# Side-chain preferences at an antibody interface with an ankyrin repeat protein

The starting design was an antibody Fv modelled against a largely helical surface of an ankyrin repeat domain-containing protein, with its heavy and light chains on neighbouring patches.

Target sequence: MTDSDLTGLRERAANGDSDAIDELVELAGERGDLAELRRLSDGGSATATDQLIELAGELGDMAELRRLSDDGNATATDQLIELATEKGDLGELRRLADGGNVTAAEQLAELAE

Starting design: VH: QVQLQESGPGLVKPSETLSLTCTVSGFSVSKNVLHWVRQAPGKGLEWLGVIDRFGKTFYNTPFTSRLTISVDTSKNQFSLKLSSVTAADTAVYYCARAEGVALDHWGQGTLVTVSS VL: EIVLTQSPDFQSVTPKEKVTITCRASQSVESSLHWYQQKPDQSPKLLIKHATTLESGIPSRFSGSGSGTDFTLTINSLEAEDAATYYCQQTVLFAFTFGQGTKLEIK

Co-folded model of the target and the binder:
């Protein structure tokens, strides 16, 4: 993919072409372009949001997952709980439980035993 | 105590494959993220690649055809193979664990010299 | 590829002085920039993550600032033990590139 190819793709995406948006998301995922995925996610692309969550989960990026979880994303919240449980991060689980998350409260109780 | 230790031959002949092992303790290689970084003598740090929590790898573009990063869960080890080496591959090689995307624990490094 | 350019390449410094090292990215890396310290014959050590967050165990004389393309590492009262090479690293785009390094030596 060349810079001129990206320029054309971005022009189509700016005009609302959903195929162009999905191509940008795929390229960003392959390149590990977190900033591009975040920008497309903030612009409303559900596909970009899913890719951002997947890459953040793969890399163990709790800060990114927490940001998306705080915005109300249920999948990011599930991933954040899974990571926090794996790492024994009682502070993260406590924060989520205090906010009303039942799964986090259950995991917190099991790890604290 | 999180600890990482690189090991492998210190001398590799040109055109052969450089093979290194990162032995870890204080955490399991399963579901953890590890990066390889190298540093040519007197030069800066060069990112080589990462293996994510699920064994998926991402490589720095110049190395995509020559680099393999893998994990051996039975030995609690990560591995690096770099094929077709030249003198330009002479460097200190580091394995490093990521907390998210930042490299919070580094091995001590191992010097690999590529020479006839 | 994102190129990180550090300034200066080298600086001879006096203890107790304030030292500033800059890192400029060829495109925005947002706040995903990290700083490492490497003393002679040692492995790199994480100092600052996400531009401004001090890693646990790092002395408070170290601080980081910036976002987007322009970042600064500050050592607010240099100690002799701070003689080292400092690297910035971006983590918004594979390959997670490092700056070329800034070497600090004590006068």
């Amino acid at each position: 993919m060349t810079d001129s190819d990206l320029t054309g793709l971005r022009e189509r995406a700016a005009n609302g072409d959903s195929d162009a948006i999905d191509e940008l998301v795929e390229l960003a995922g392959e390149r590990g372009d977190l900033a591009e995925l975040r920008r497309l996610s903030d612009g409303g692309s559900a596909t970009a949001t899913d890719q951002l969550i997947e890459l953040a989960g793969e890399l163990g990026d709790m800060a990114e997952l927490r940001r998306l979880s705080d915005d109300g994303n249920a999948t990011a919240t599930d991933q954040l709980i899974e990571l926090a449980t794996e790492k024994g991060d009682l502070g993260e689980l406590r924060r989520l439980a205090d906010g009303g998350n039942v799964t986090a409260a259950e995991q917190l109780a099991e790890l604290a035993e | 105590q999180v600890q990482l230790q690189e090991s492998g031959p210190g001398l590799v002949k040109p055109s052969e494959t450089l093979s290194l092992t990162c032995t870890v303790s204080g955490f399991s290689v399963s579901k953890n993220v590890l990066h390889w970084v190298r540093q040519a003598p007197g030069k800066g740090l060069e990112w080589l690649g990462v293996i994510d929590r699920f064994g998926k790898t991402f490589y720095n573009t110049p190395f995509t055809s020559r680099l393999t990063i893998s994990v051996d869960t039975s030995k609690n080890q990560f591995s690096l193979k770099l094929s077709s080496v030249t003198a330009a591959d002479t460097a200190v090689y580091y394995c490093a664990r990521a907390e998210g995307v930042a490299l919070d624990h580094w091995g001590q490094g191992t010097l690999v010299t590529v020479s006839s | 590829e994102i190129v990180l350019t550090q300034s200066p390449d080298f600086q001879s410094v006096t203890p107790k002085e304030k030292v500033t090292i800059t890192c400029r990215a060829s495109q925005s890396v947002e706040s995903s920039l990290h700083w490492y310290q490497q003393k002679p014959d040692q492995s790199p050590k994480l100092l600052i993550k996400h531009a401004t967050t001090l890693e646990s165990g790092i002395p408070s004389r170290f601080s980081g600032s910036g976002s987007g393309t322009d970042f600064t590492l500050t050592i607010n009262s240099l100690e002799a033990e701070d003689a080292a090479t400092y690297y910035c690293q971006q983590t918004v785009l594979f390959a997670f590139t490092f700056g070329q390094g800034t070497k600090l030596e004590i006068k």

Structures and outcomes alike were computational, with a prediction rather than an assay deciding each ranking. Binder residues carry the prefix H: (heavy) or L: (light), target residues carry none, and numbering is sequential along each chain.

On the heavy side, H:D52, H:R53 and H:F54 gathered around E58, and H:R53 reached on to L83 and a salt bridge with E86. H:K31 lay against E86 and H:V33 against L59. On the light side, L:V92, L:L93 and L:F94 followed the stretch from R31 to A35, while L:E30 paired with R38. Each variant was made from, and compared with, the best design so far, termed the working design.

## CDR-H2 and the surface around E58

After H:D52G, the binder was predicted to bind far more tightly. The aspartate had pressed against E58, bringing two negative charges together. Glycine made almost no contact there, and elsewhere the H:F54 backbone hydrogen-bonded to E58, H:V50 met L59, and H:K31 formed a salt bridge with E86. Removing both charge and bulk probably let the loop settle around the glutamate. The edit was carried forward.

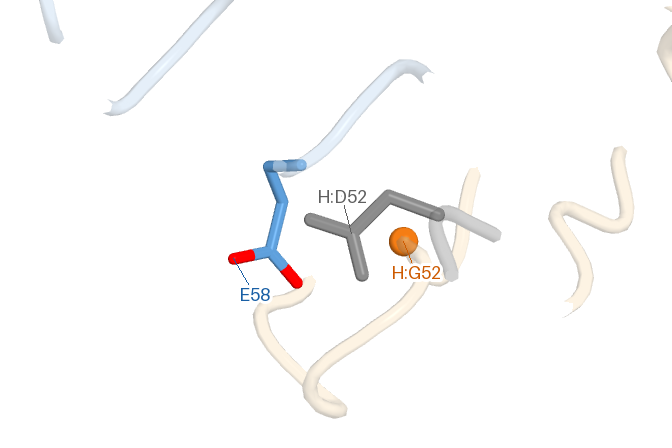
H:D52G beside target E58, with the old side chain in gray, the new one in orange and the target in blue. Only one of the repeated predictions is pictured each time, with dashes for its possible hydrogen bonds; the description keeps to bonds found in a majority of the models.

Under H:F58I, the predicted affinity moved downward. Phenylalanine had rested on L55, whereas isoleucine touched L59, and H:K56 took up contact with L55. The salt bridge from H:K31 to E86 disappeared, and light-chain contacts with D33 and A35 were rearranged. A shorter, branched side chain may have filled this space less well than a flat ring, and phenylalanine was retained.

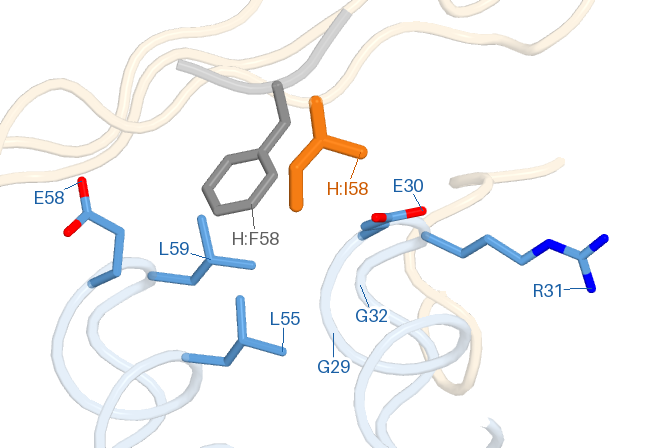
H:F58I with target residues G29 to G32, L55, E58 and L59.

The H:G55N variant was classed as neutral for predicted affinity. Glycine and asparagine made the same hydrogen bond to E58 through their backbone, so the added side chain apparently neither helped nor interfered. The working design kept glycine.

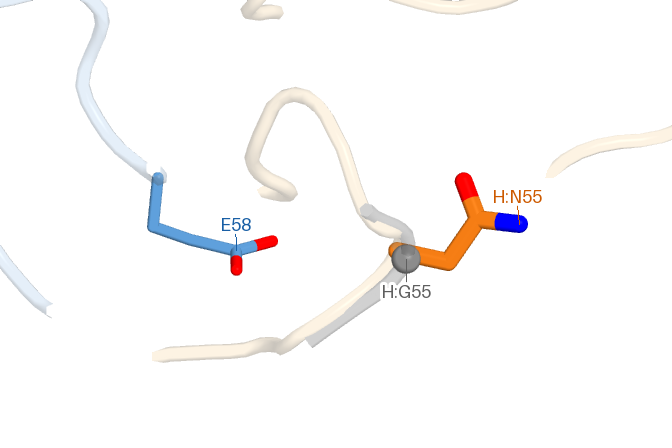
H:G55N beside target E58.

## The light-chain loops and neighbouring CDR-H2

In CDR-L3, L:L93Y was annotated as affinity-neutral in the prediction. Leucine had lain across R31 and D33, while tyrosine leaned on A35. The backbone hydrogen bond between L:V92 and L34 was lost, but H:F58 gained contact with R31 and G32. These changes may have offset one another, and the edit was not kept.

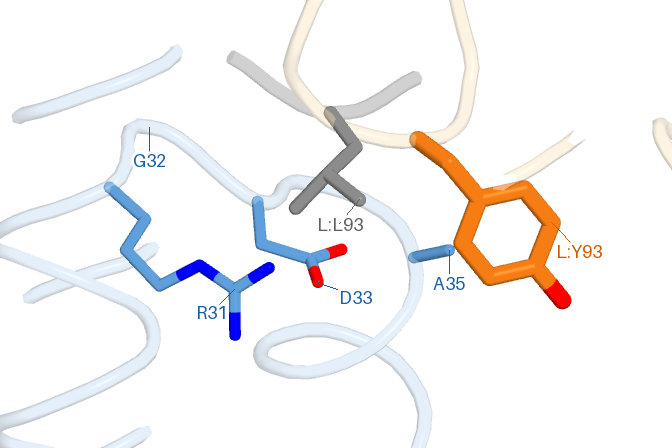
L:L93Y with target residues R31, G32, D33 and A35.

L:S32Y, in CDR-L1, appeared beneficial to modelled binding. Serine had made no consistent contact with the target. Tyrosine was long enough to lie against L34 and D61 and to hydrogen-bond with D61, although L:V92 lost touch with A35. A ring tipped with a hydroxyl plausibly suited a site where a hydrophobic residue adjoined an acidic one. The edit joined H:D52G in the working design.

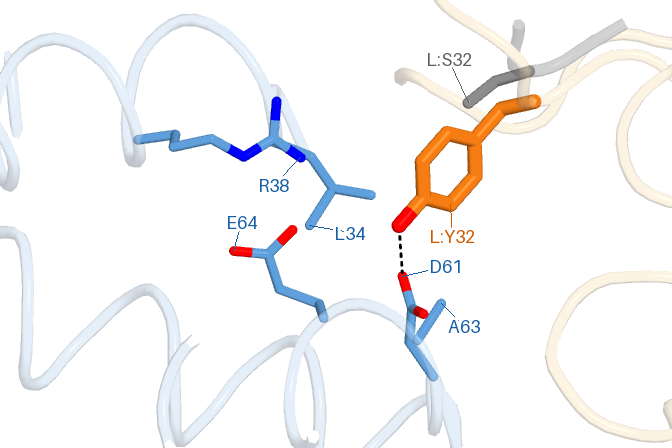
L:S32Y with target residues L34, R38, D61, A63 and E64.

The H:R53K variant underperformed the working design in predicted binding. Lysine preserved the salt bridge with E86 and the packing against E58 and L83, and its backbone added a hydrogen bond to E58. It lacked arginine's hydrogen bond to the G57 backbone, though that loss need not have been the cause. Conserving the positive charge was not sufficient, and arginine stayed.

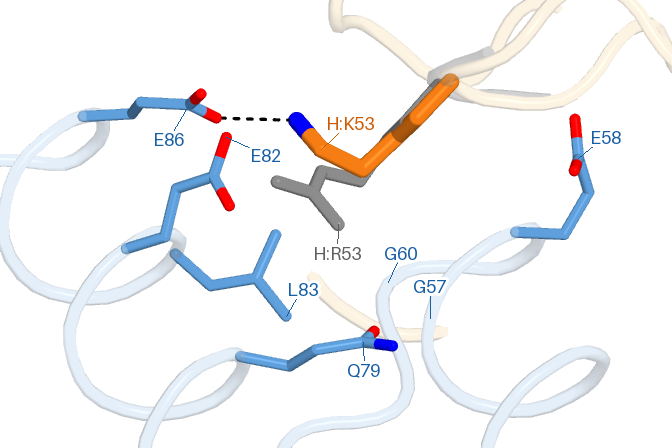
H:R53K with target residues including G57, E58, L83 and E86.

After L:F94R, in CDR-L3, the binder was expected to bind more loosely. Phenylalanine had touched R31, G32 and L59, linking two segments of the target. Arginine still met R31 and G32 and hydrogen-bonded to the R31 backbone, but it gave up L59 and the backbone-to-backbone bond with R31. It also placed a positive charge near that of R31, probably adding repulsion. The edit was set aside.

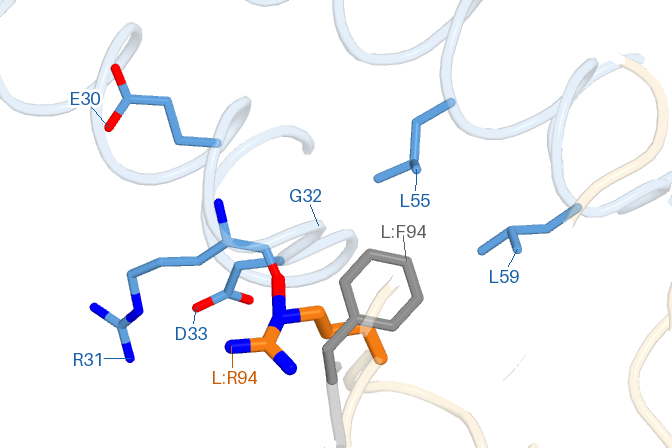
L:F94R with target residues E30 to D33, L55 and L59.

Under L:F94Y, the computed affinity also fell. Tyrosine kept the packing against R31, G32 and L59, yet the backbone pairing with R31 was again absent. That shared loss suggested that a polar group here, even one hydroxyl, disturbed the seating of the loop. Phenylalanine remained.

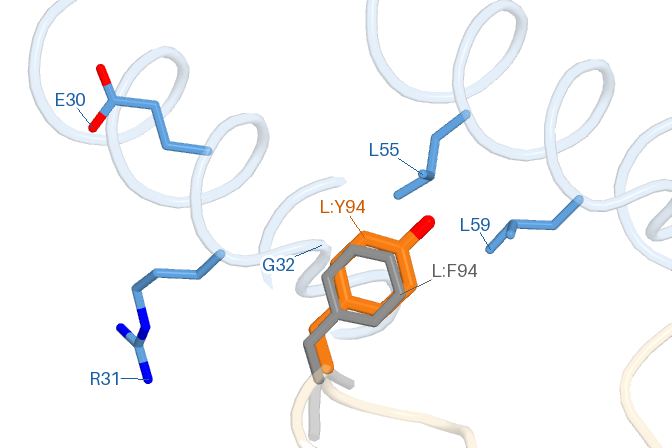
L:F94Y with target residues E30, R31, G32, L55 and L59.

## The heavy-chain loops along the acidic face

H:K56E, in CDR-H2, was classed as strongly reducing predicted affinity. Lysine had lain along E58, whereas glutamate kept only the hydrogen bond from its backbone, and neighbouring H:G55 lost its own bond to E58. Further away, L:Y32 traded packing against D61 for hydrogen bonds to R38 and E64. The likeliest cause of the decline was a negative charge introduced near E54 and E58. Lysine was retained.

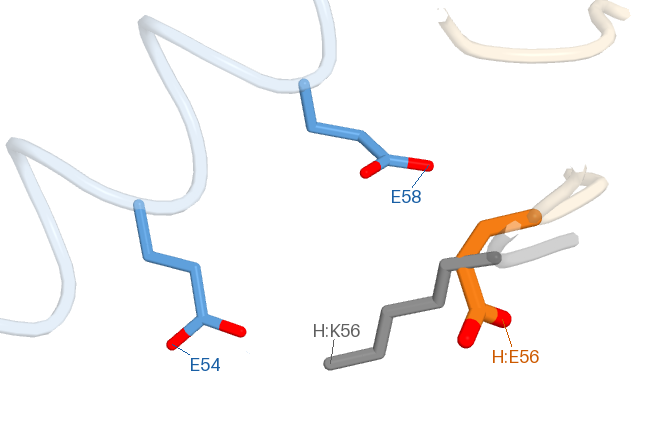
H:K56E with target residues E54 and E58.

The prediction marked H:G100D, in CDR-H3, as affinity-enhancing. Glycine had only grazed L59 and G60, while aspartate rested against M62 and hydrogen-bonded to its backbone. Carboxylates are good partners for exposed backbone amides near the start of a helix, which may have outweighed the nearby like charge of D61. The edit entered the working design.

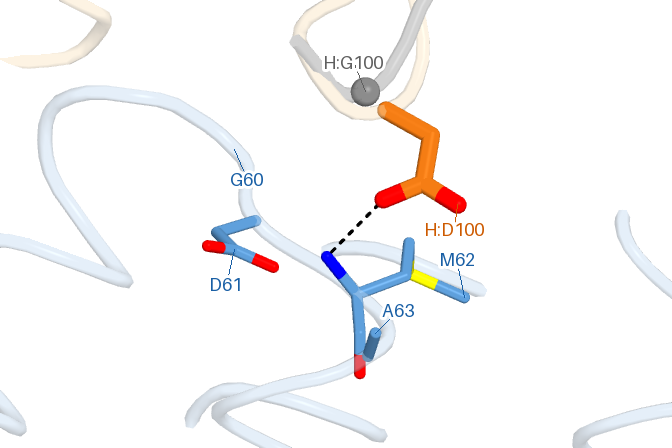
H:G100D with target residues G60, D61, M62 and A63.

H:R53L appeared inconsequential for predicted binding. Leucine kept the backbone hydrogen bonds to E58 and the contact with L83, but lost the E86 salt bridge and the bond to G57. H:G55 and H:K56 also lost their bonds to E58, and H:K31 a salt bridge it had by then formed with E82, while L:F96 gained contact with L59. The contacts did not explain why so many losses cost so little. The edit was not adopted.

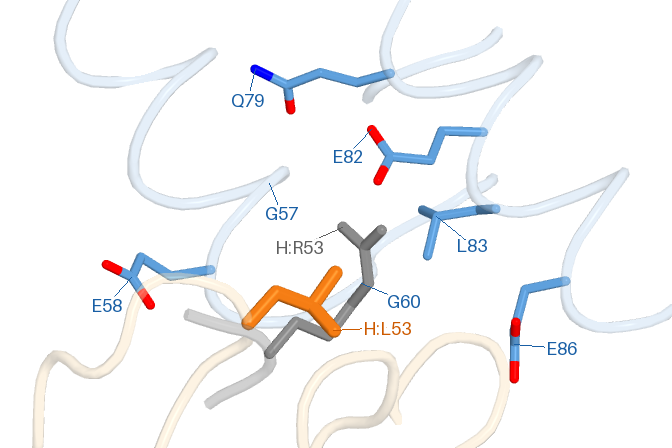
H:R53L with target residues including G57, E58, E82, L83 and E86.

The modelled binding of the H:R53N variant paralleled that of the working design. Asparagine preserved the hydrogen bonds to G57 and E58 and still touched L83, without the E86 salt bridge. H:F54 gained contact with Q79 and L83, while H:D100 lost its bond to M62. As with leucine, the salt bridge seemed dispensable, but with no advantage predicted, arginine stayed.

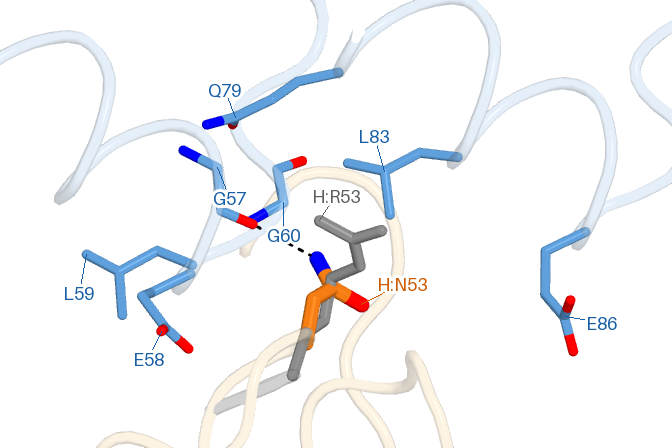
H:R53N with target residues including G57, E58, Q79, L83 and E86.

After H:G52S, the binder was predicted to hold the target more loosely. Serine pressed on E58 where glycine had left room. The backbone hydrogen bonds from H:F54 and H:G55 to E58 disappeared, as did the salt bridge between H:K31 and E82. Because serine is uncharged, this suggested that bulk had been part of the original aspartate's disadvantage. Glycine was kept.

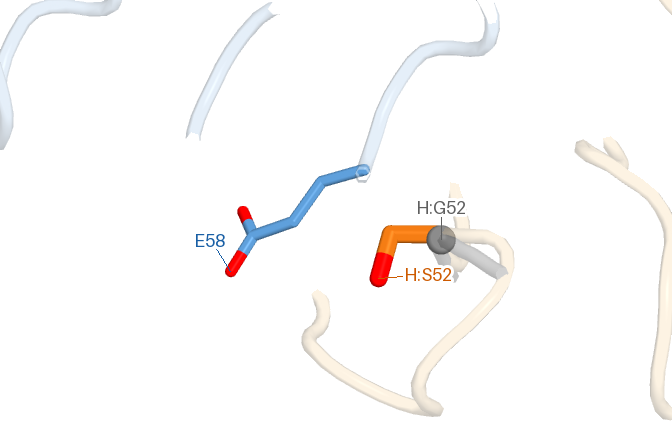
H:G52S beside target E58.

## CDR-L3 and the flanks of CDR-H2

Under L:L93Y, now made in a design carrying L:S32Y and H:G100D, the predicted affinity moved downward. Tyrosine kept leucine's contact with D33 but not with R31. L:F94 lost its backbone bond to R31, and L:Y32 came away from L34. An edit that had been neutral earlier thus seemed to depend on the residues around it, and it was again left out.

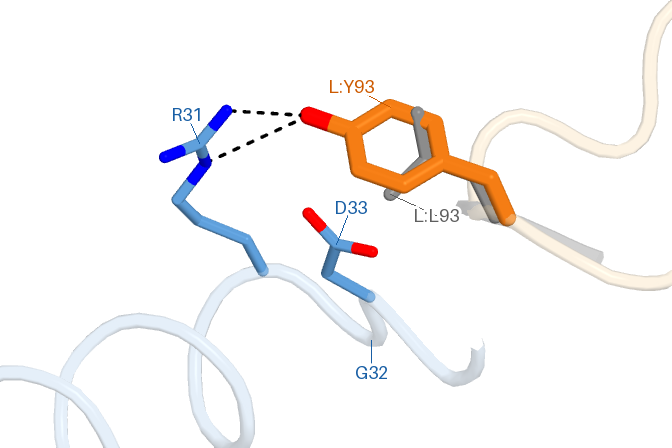
L:L93Y with target residues R31, G32 and D33.

L:L93G was classed as neutral for computed affinity. Glycine only brushed G32 and D33, and the same L:F94 and L:Y32 contacts were lost as with tyrosine, so those losses alone could not explain the preceding result. Here H:F58 gained contact with E30, R31 and G32, much as in the neutral tyrosine variant, which may have compensated. Leucine was retained.

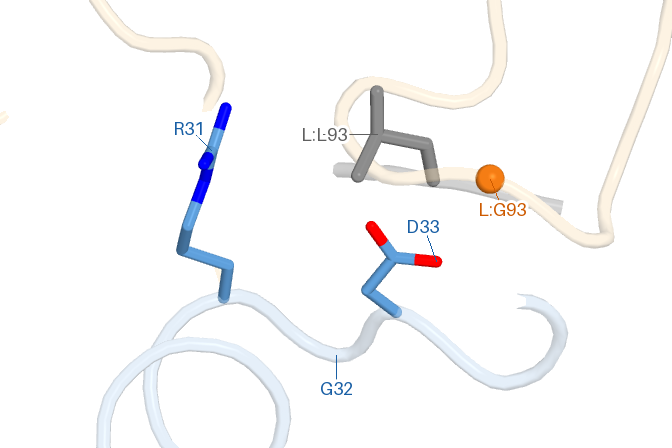
L:L93G with target residues R31, G32 and D33.

H:R53Y was annotated as leaving predicted affinity about the same. Tyrosine gave up the salt bridge and the G57 bond, but spread across E58, E82, L83 and E86 and hydrogen-bonded to E82. Elsewhere, H:K56 paired with E54. Every residue tried at H:53 kept backbone bonding to E58 and contact with L83, and the contacts left unexplained why lysine alone fared worse. The working design was unchanged.

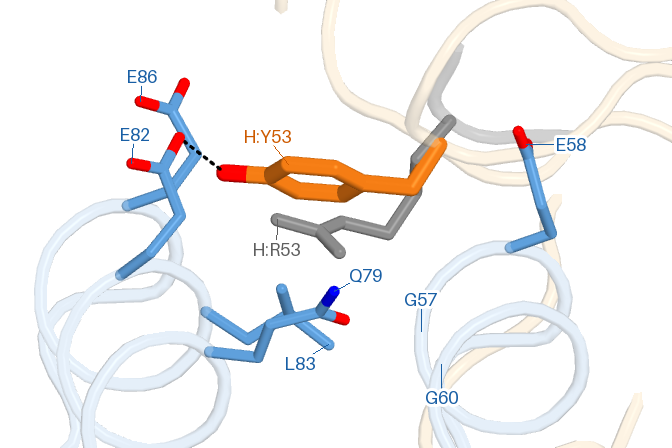
H:R53Y with target residues including E58, E82, L83 and E86.

H:F58W appeared to make little difference to modelled binding. Phenylalanine by then rested on E58, whereas tryptophan covered L55, E58 and L59 and hydrogen-bonded to the G29 backbone. H:K56 gained a salt bridge with E54, but H:G55 lost its bond to E58. Taken with the isoleucine variant, this suggested a preference for an aromatic ring, with no benefit from enlarging it. The edit was not carried forward.

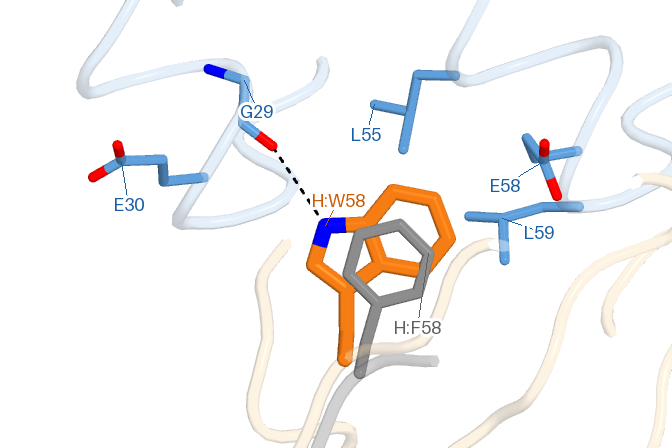
H:F58W with target residues G29, E30, L55, E58 and L59.

## The interface as a whole

The best design combined H:D52G, L:S32Y and H:G100D. It ranked far above the start in predicted binding, and its interface was modelled with confidence.

Final design: VH: QVQLQESGPGLVKPSETLSLTCTVSGFSVSKNVLHWVRQAPGKGLEWLGVIGRFGKTFYNTPFTSRLTISVDTSKNQFSLKLSSVTAADTAVYYCARAEDVALDHWGQGTLVTVSS VL: EIVLTQSPDFQSVTPKEKVTITCRASQSVESYLHWYQQKPDQSPKLLIKHATTLESGIPSRFSGSGSGTDFTLTINSLEAEDAATYYCQQTVLFAFTFGQGTKLEIK

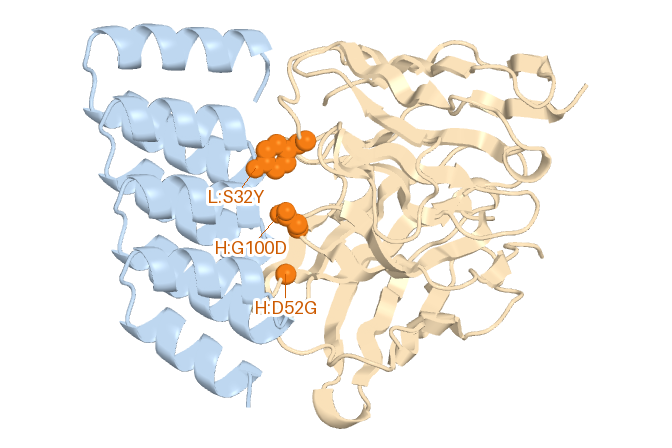
The final complex, with the target in pale blue, the binder in pale orange and the side chains that differ from the start as orange spheres.

The predictions favoured a CDR-H2 that wrapped its backbone around target E58. That arrangement did best with glycine at H:52, much better with lysine than glutamate at H:56, and better with an aromatic ring than isoleucine at H:58. Position H:53 was more permissive, accepting arginine, leucine, asparagine or tyrosine against L83. Around this centre, the predictions preferred aspartate at H:100 to engage the M62 backbone, tyrosine at L:32 to span L34 and D61, and phenylalanine at L:94 between R31, G32 and L59.

They disfavoured acidic side chains near E58, even a small side chain at H:52, lysine at H:53, polar or positive groups at L:94, and tyrosine at L:93 once the other edits were in place. Although the surface was acidic, overall charge was a poor guide: an acid was favoured where it found a backbone partner, and a salt bridge could be given up without predicted cost.